The antibody Fv studied here covers a patch of an Actinomycetes carbonic anhydrase made of strands near the C-terminus, the tail that follows them and parts of nearby helices. This surface mixes arginines and glutamates with hydrophobic side chains.

Target sequence: MPSIDRLLDEAAAGAPNAAPVAADPRFDPALATAVVTCMDARIDVFALLGLRIGDAHVLRNAGGVITQDTLRGLVISQRLMGTRTIVVVHHTGCGMTNRTEDVFREEVRRDTGMRPQWAGEFMARDREVEELRQCFRRLRAEPLLPHGDDVRGYLYDMEACELVRVRPE

Starting design: VH: EVQLVESGGGLVQPGGSLRLSCAASEFDLSDYEMSWVRQAPGKGLEWVSVIETKVTKSYADSVKGRFTISRDSSKNTLYLQMNSLRAEDTAVYYCARASDTEGFDYWGQGTLVTVSS VL: DIQMTQPPSPLFASVGDRVTITCRASQSISNYLAWYQQKPGKAPKLLIYKASSLQSGVPSRFSGSGSETEFTLTISSLQPDDFATYYCQQYLILRATFGQGTKVEIK

Modelled complex:
């Protein structure tokens, strides 16, 4: 298997650096935007959305869903660093659709002897539009967000390589 | 007044190619979701393709892999490259504009594509 | 994809009639529904957006209602200019889908 050691060796051998950060290296994202998406290793968020370094905050998790940690990150993003627009990107063929949360927790319990107590849900297969709309509702309903109604949602079709807008309610 | 003018239609044999153009005036087409919608003779409306940004494009299943939507901001023009044309692609092709709040608020007059041996 | 269904065409009506055309979505589209009028040889014309908002320049006899999955276009008093085909269309997602169309004919 490829390893992190090989990756770090290649970097140490003088692989080209990323493009320089803008001449005014502020914390505030240039597009006033925070992106929430799945941690799926096949997704290059910057290439997918045409982003440059410094354009947006990028938050990733299992499924690209709105968890409590996501909410805290977005509240910080909007209140302290001037973002307004939230972009949620889900994708087809997500690993978070291939079982239920109960099944997964039982698998972990069988292996470790401990049942997970986290709040979490696997997503329903073939309901990607509705899952995005649930994210819109949660963000809109969050009183701690100054701009929870400035949300844009996209579904990335992994097979077709198409990024399709889904409108909020 | 907003205008959309399609061109590039014509008669083509199966397997052939055509490129449709839609010239926009009185607005910057880069600010809008732009679509191609077609209508086969005597049939209903069928959405074909949309472009919102250079990276946000989508196609109807019937045309995926054969049609490519693009635009040229310097010419304020939308394009549809149609390859591997089939008889069922015969239709009037409309260029249509949308925004976040409205459906297709402006349409061109359409250009006829006929695919026939 | 979201399927849009309109009842079988044609719908026969006389001038002065109240005409109701229905549209059903296969899943909730909130209020992201548009209605179009199309006459033979012409491009479609937007009548209603967001299920109930009247487009500028459209006569007030046209109205729209509904949300989620059930929608209605109403013409309060049919005029001779209103004999046409009417399409509903969802735009919740950019992959737009149209109903089959409902043709309103004289009778």
């Amino acid at each position: 298997m490829p390893s992190i050691d090989r990756l770090l060796d290649e970097a140490a051998a003088g692989a080209p650096n990323a493009a320089p950060v803008a001449a005014d290296p502020r914390f505030d994202p240039a597009l006033a935007t925070a992106v929430v998406t799945c941690m799926d290793a096949r997704i290059d968020v910057f290439a997918l959305l045409g982003l440059r370094i410094g354009d947006a905050h990028v938050l990733r998790n299992a499924g690209g869903v709105i968890t409590q940690d996501t909410l805290r990150g977005l509240v910080i993003s909007q209140r302290l660093m001037g973002t307004r627009t939230i972009v949620v990107v889900h994708h087809t063929g997500c690993g978070m659709t291939n079982r239920t949360e109960d099944v997964f927790r039982e698998e972990v319990r069988r292996d470790t002897g401990m049942r997970p107590q986290w709040a979490g849900e696997f997503m329903a297969r073939d309901r990607e539009v509705e899952e995005l709309r649930q994210c819109f509702r949660r963000l809109r309903a969050e009183p701690l967000l100054p701009h929870g109604d400035d949300v844009r949602g996209y579904l990335y079709d992994m097979e077709a390589c198409e990024l399709v807008r889904v409108r909020p309610e | 007044e907003v205008q959309l003018v399609e061109s590039g239609g014509g008669l083509v044999q199966p397997g052939g190619s055509l490129r449709l153009s839609c010239a926009a005036s009185e607005f910057d087409l880069s600010d809008y979701e732009m679509s191609w919608v077609r209508q086969a003779p005597g049939k209903g409306l069928e959405w074909v393709s949309v472009i919102e940004t250079k990276v946000t494009k989508s196609y109807a299943d019937s045309v995926k892999g054969r049609f490519t939507i693009s635009r040229d901001s310097s010419k304020n023009t939308l394009y549809l490259q149609m390859n591997s044309l089939r008889a069922e692609d015969t239709a009037v092709y409309y260029c249509a504009r949308a925004s976040d709040t409205e459906g297709f608020d402006y349409w061109g007059q359409g250009t006829l594509v006929t695919v026939s041996s | 994809d979201i399927q849009m269904t309109q009842p079988p065409s044609p719908l026969f009506a006389s001038v002065g009639d109240r005409v109701t055309i229905t549209c059903r979505a296969s899943q909730s589209i909130s209020n992201y529904l548009a209605w179009y009028q199309q006459k033979p040889g012409k491009a479609p014309k937007l009548l209603i957006y967001k299920a109930s908002s009247l487009q500028s320049g459209v006569p007030s006899r046209f109205s729209g209602s509904g949300s989620e999955t059930e929608f209605t276009l109403t013409i309060s008093s049919l005029q001779p200019d209103d004999f046409a085909t009417y399409y509903c269309q969802q735009y919740l997602i950019l992959r737009a889908t149209f109903g089959q169309g409902t043709k309103v004919e004289i009778k």

All structures are computed, and every verdict on binding comes from a predicted score for the interface, not a measurement. Residues are numbered sequentially along each chain, not by an antibody scheme. Each round mutates the incumbent, the best design so far.

Q: What happens on mutating heavy-chain Glu52 to Asp, in CDR-H2?

A: Predicted binding is far weaker, so the starting design stays. Glu52 makes a salt bridge with the target's Arg165 and a hydrogen bond to its Tyr154. With Asp, the model cannot place the antibody reliably. The charge is unchanged, so the shorter reach is the likely problem.

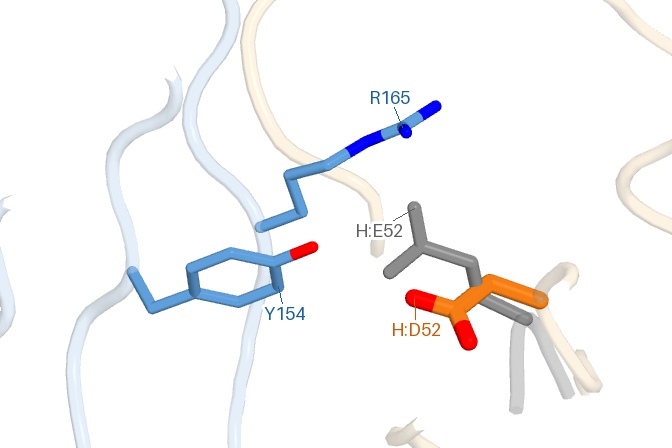
Heavy-chain Glu52 to Asp, with the old side chain gray, the new one orange, and target Tyr154 and Arg165 blue. Throughout, dashed lines are the polar contacts of just the one model drawn; the text goes by what most predictions agree on, which may be fewer bonds.

Q: How does light-chain Ser28 to Gly, in CDR-L1, fare?

A: It is far superior by the score and becomes the incumbent. Gly gives up the serine side chain's hydrogen bond to target Arg133 but keeps the backbone one. That arginine gains a salt bridge with light-chain Glu68, in the framework, and loses contact with light-chain Leu92. A smaller, more flexible residue may let the charges meet.

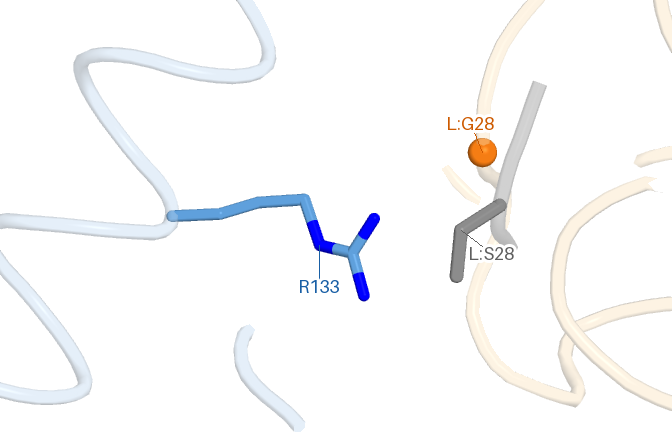
Light-chain Ser28 to Gly, beside target Arg133.

Q: What comes of combining heavy-chain Lys57 to Asn and Tyr59 to Ser, in CDR-H2, with light-chain Tyr91 to Gln, in CDR-L3?

A: The design is less likely to bind, by the model, and is dropped. Position 57 loses its faint contact with target Glu162 and Leu163, and position 59 its backbone hydrogen bond to Glu162. Gln91 keeps the backbone bond to target Arg167, but not the packing that Tyr supplied. Any of these losses could matter.

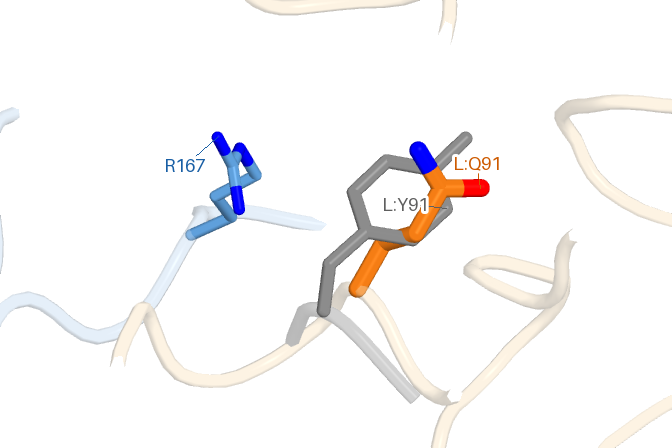
Light-chain Tyr91 to Gln, beside target Arg167.

Q: What does light-chain Leu94 to Lys do in CDR-L3?

A: It makes predicted binding much weaker, and the incumbent stands. Leu94 lies against target Arg165, their backbones hydrogen-bonded, whereas the Lys variant has no dependable pose. Repulsion between lysine and arginine is a plausible cause.

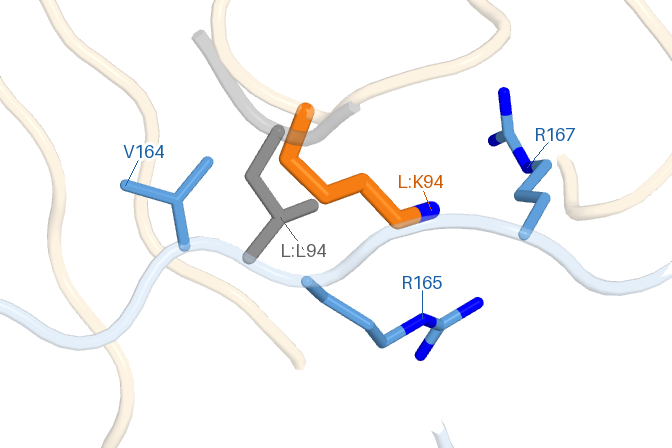
Light-chain Leu94 to Lys, with target Val164, Arg165 and Arg167.

Q: What follows from light-chain Tyr32 to Phe, in CDR-L1?

A: The score is about level, and Tyr stays. Phe loses the hydrogen bond to the backbone of target Pro168 but still rests on Arg167 and Pro168. It and light-chain Ser30 now meet target Glu169, while light-chain Leu92 meets target Val166. The hydroxyl seems dispensable, or the new packing offsets its loss.

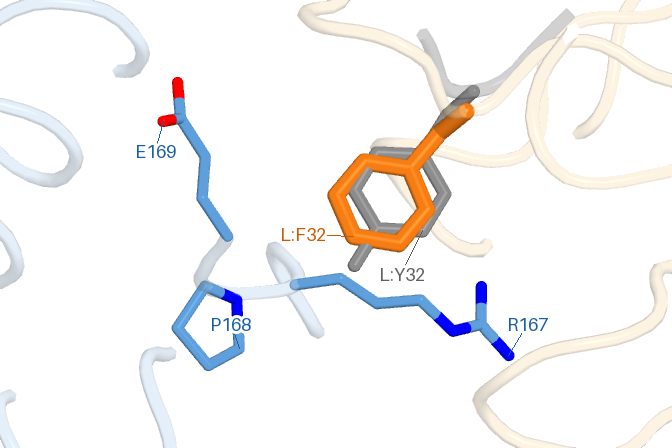
Light-chain Tyr32 to Phe, with target Arg167, Pro168 and Glu169.

Q: How does the design respond to light-chain Leu92 to Arg, in CDR-L3?

A: By the model it is far less likely to bind, so Leu remains. Leu92 packs against target Arg167 and pairs with its backbone. Arg yields no trustworthy complex, perhaps because it brings bulk and positive charge close to target Arg133 and Arg167.

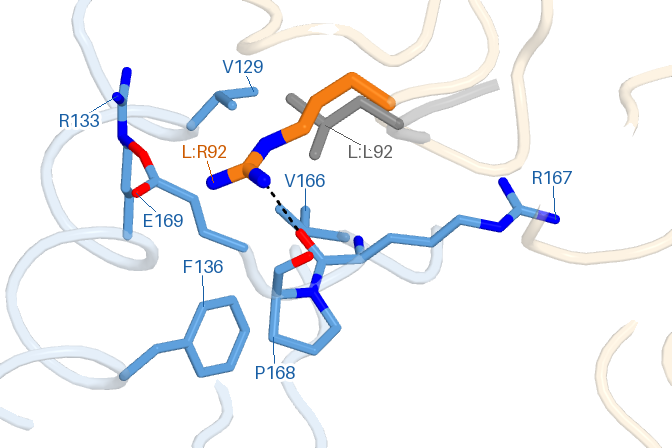
Light-chain Leu92 to Arg, among target residues including Arg133, Val166 and Arg167.

Q: What about heavy-chain Ser58 to Arg, in CDR-H2, together with light-chain Gln27 to Asp and Tyr32 to Lys, in CDR-L1?

A: The combination is far inferior by the score and is discarded. In the incumbent, Ser58 hydrogen-bonds to target Glu162, Gln27 grazes target Val129, and Tyr32 covers target Arg167 and Pro168. The variant cannot be positioned with confidence, and this round alone cannot apportion the blame.

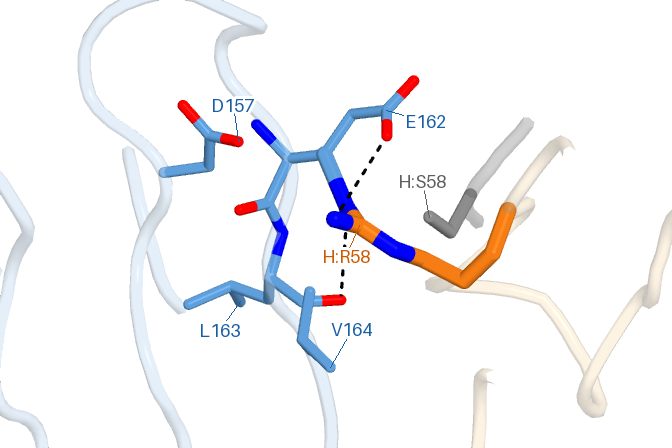
Heavy-chain Ser58 to Arg, with target Asp157, Glu162, Leu163 and Val164.

Q: What is the effect of heavy-chain Lys57 to Ile?

A: Predicted binding is stronger, and the mutation is carried forward. Lys and Ile both only skim target Glu162 and Leu163, so the contacts do not explain the gain.

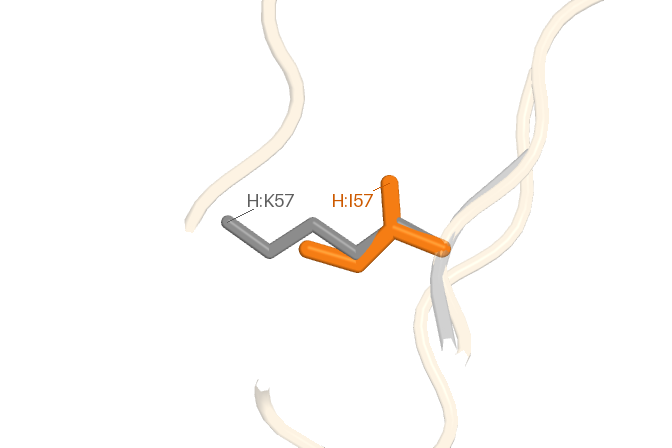
Heavy-chain Lys57 to Ile, with no target residue near enough to draw.

Q: How does heavy-chain Thr56 to Val, in CDR-H2, fare alongside light-chain Ile93 to Thr and Leu94 to Asn, in CDR-L3?

A: The design is more likely to bind, by the model, and takes over as incumbent. Val56 sits on target Tyr154 and Leu163 as Thr did. Thr93 trades packing on target Val129 and Val166 for glancing contacts. Asn94 keeps the packing and backbone pairing with target Arg165 and adds a side-chain hydrogen bond to that residue's backbone.

Elsewhere, heavy-chain Glu52 gains a salt bridge with target Arg152 and recovers its bond to Tyr154, while light-chain Tyr91 and Leu92 stop packing against target Arg167. The added polar contacts may outweigh the lost packing, but no single mutation can be credited.

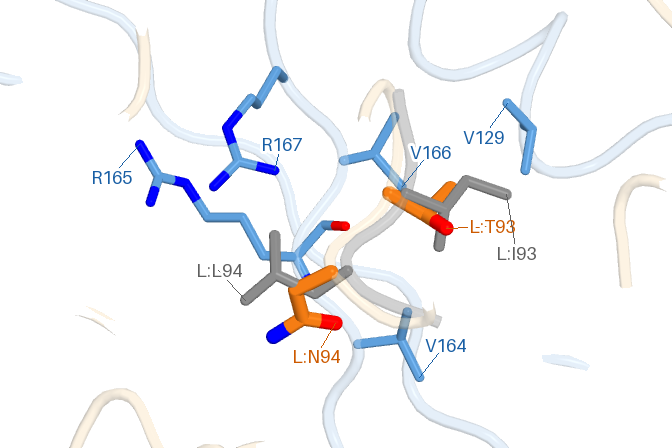
Light-chain Ile93 to Thr and Leu94 to Asn, with target Val129 and Val164 through Arg167.

Q: What does light-chain Ser30 to Gly do in CDR-L1?

A: Predicted binding is essentially unchanged, so Ser is kept. Ser30 brushes target Arg133 and Glu169, and Gly only Arg133, while light-chain Leu92 picks up packing on target Val166. The serine appears to contribute little.

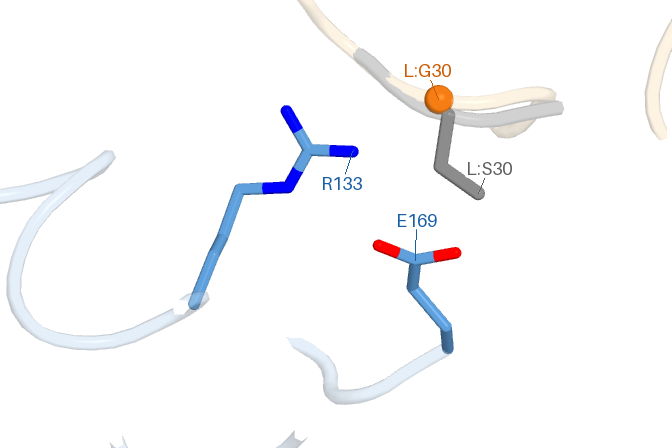
Light-chain Ser30 to Gly, with target Arg133 and Glu169.

Q: What happens with heavy-chain Ser58 to Arg alone?

A: The result is far inferior by the score and is set aside. Ser hydrogen-bonds to target Glu162, and although Arg might seem a natural partner for that acid, no reliable complex emerges. There may be too little room for a long side chain.

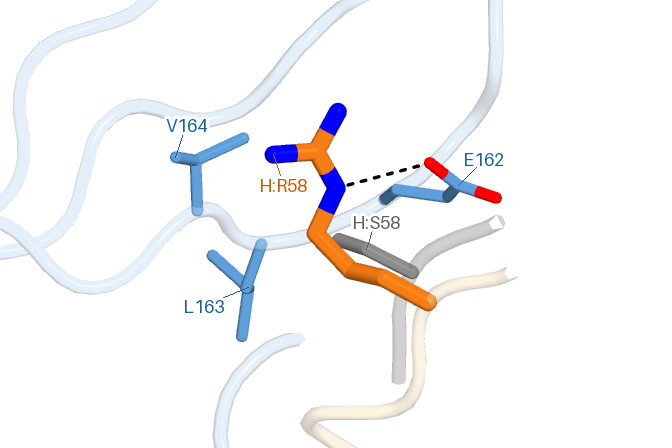
Heavy-chain Ser58 to Arg, with target Glu162, Leu163 and Val164.

Q: How does heavy-chain Glu52 to Asp play out in the present incumbent?

A: Predicted binding is weaker, and Glu stays. Glu52 reaches target Arg152, Tyr154 and Arg165, whereas Asp holds none of them steadily. Heavy-chain Glu33 also loses its salt bridge with target Arg165. This supports the inference that length matters here.

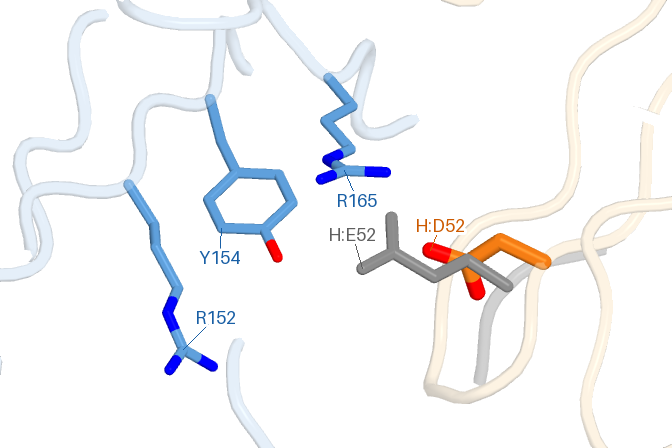
Heavy-chain Glu52 to Asp, with target Arg152, Tyr154 and Arg165.

Q: What results from heavy-chain Thr53 to Ser and Val56 to Ile, both in CDR-H2, plus light-chain Ser30 to Gly?

A: The model finds it about as likely to bind, and the incumbent holds. Position 53 has no lasting contact either way, and Gly30 only grazes target Arg133. Ile56 packs against target Tyr154 but no longer Leu163, and heavy-chain Glu52 loses its bonds to target Arg152 and Tyr154. The contacts do not explain why these losses cost so little.

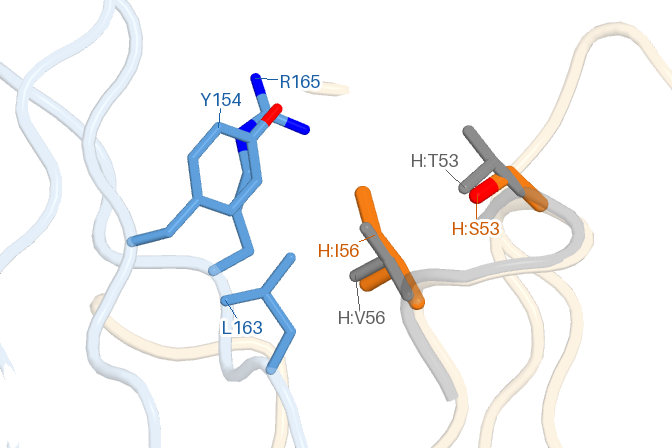
Heavy-chain Val56 to Ile and Thr53 to Ser, with target Tyr154, Leu163 and Arg165.

Q: What about heavy-chain Val56 to Met with light-chain Ser30 to Gln and Asn94 to Asp?

A: Predicted binding is far weaker, and none is adopted. Met56 and Asp94 preserve their predecessors' contacts, Gln30 hydrogen-bonds to target Arg133 and packs against it and Glu169, and heavy-chain Ser58 gains a bond to the backbone of target Leu163. However, heavy-chain Glu52 loses target Arg152, and light-chain Leu92 loses its renewed packing on target Arg133.

These shifts do not readily explain so large a drop. Partly burying the charge of Asp94 could be costly, but the mutations are not tested separately.

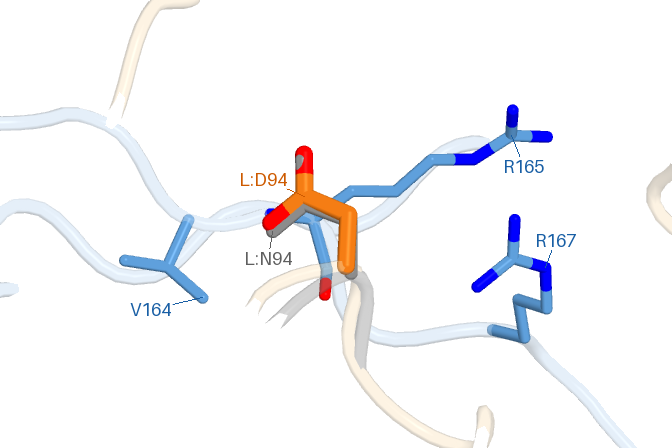
Light-chain Asn94 to Asp, with target Val164, Arg165 and Arg167.

Q: How does heavy-chain Ser58 to Lys fare?

A: It is much less likely to bind, by the model, so Ser remains. As with Arg, replacing the small hydrogen-bonding partner of target Glu162 leaves the pose uncertain. Long, positive side chains seem not to fit here.

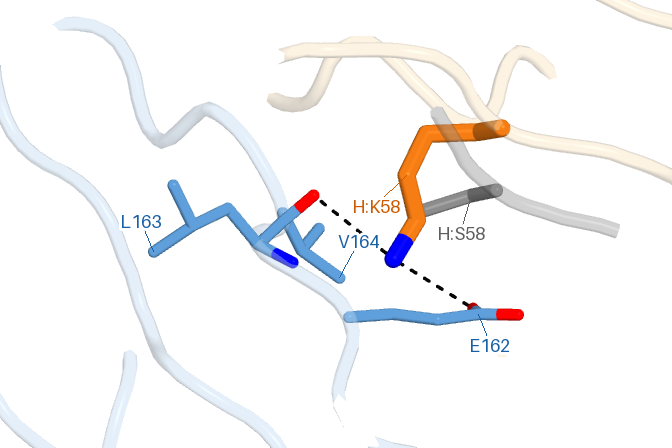
Heavy-chain Ser58 to Lys, with target Glu162, Leu163 and Val164.

Q: What follows from heavy-chain Val56 to Ala?

A: The two are comparable by the score, and Val is retained. Ala only skims target Tyr154 and Leu163, where Val packs, but heavy-chain Glu52 gains packing on that tyrosine and may compensate.

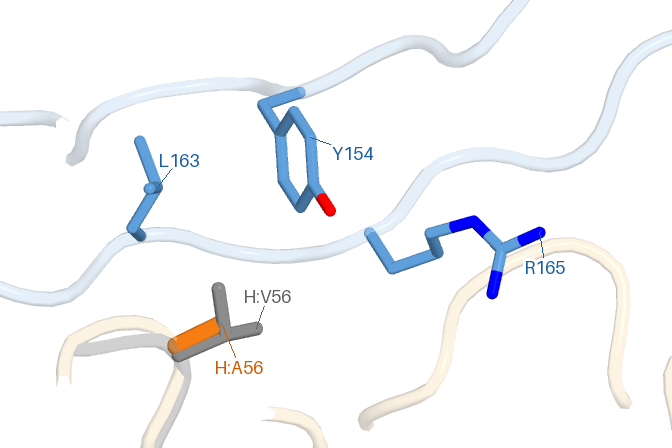
Heavy-chain Val56 to Ala, with target Tyr154, Leu163 and Arg165.

The best design overall comes from the ninth round. It carries heavy-chain Thr56 to Val and Lys57 to Ile, with light-chain Ser28 to Gly, Ile93 to Thr and Leu94 to Asn. Its predicted binding is far stronger than the starting design's, and its interface is modelled with confidence.

Final design: VH: EVQLVESGGGLVQPGGSLRLSCAASEFDLSDYEMSWVRQAPGKGLEWVSVIETKVVISYADSVKGRFTISRDSSKNTLYLQMNSLRAEDTAVYYCARASDTEGFDYWGQGTLVTVSS VL: DIQMTQPPSPLFASVGDRVTITCRASQGISNYLAWYQQKPGKAPKLLIYKASSLQSGVPSRFSGSGSETEFTLTISSLQPDDFATYYCQQYLTNRATFGQGTKVEIK

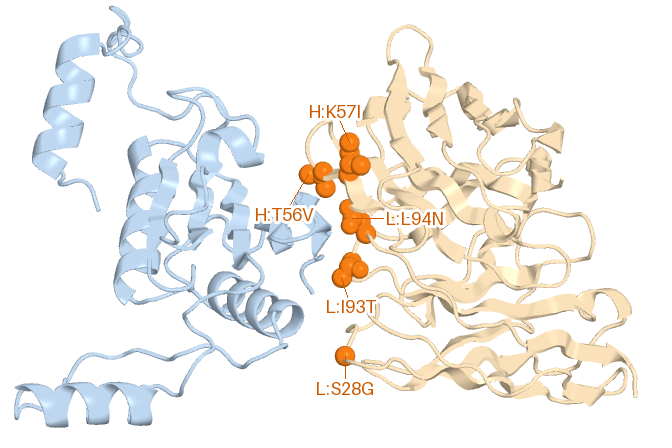
The whole final complex, with the target pale blue, the binder pale orange, and side chains that differ from the start as orange spheres.

The predictions favor a binder that meets this target's arginines with acids: heavy-chain Glu33 and Asp100 for Arg165 and Arg167, heavy-chain Glu52 for Arg152 and Arg165, and light-chain Glu68 for Arg133, apparently helped by light-chain Gly28. Light-chain Tyr91, Leu92 and Asn94 make backbone hydrogen bonds to target Arg165 or Arg167, and an aromatic ring at light-chain 32 covers target Pro168. Target Glu162 is held by a small hydroxyl side chain at heavy-chain 58 and by salt bridges from heavy-chain Lys64 and light-chain Arg95.

They also prefer Ile to Lys at heavy-chain 57, and tolerate smaller residues at heavy-chain 56 and light-chain 30. They argue against shortening heavy-chain Glu52, and against long, positive side chains at heavy-chain 58 or light-chain 92 and 94.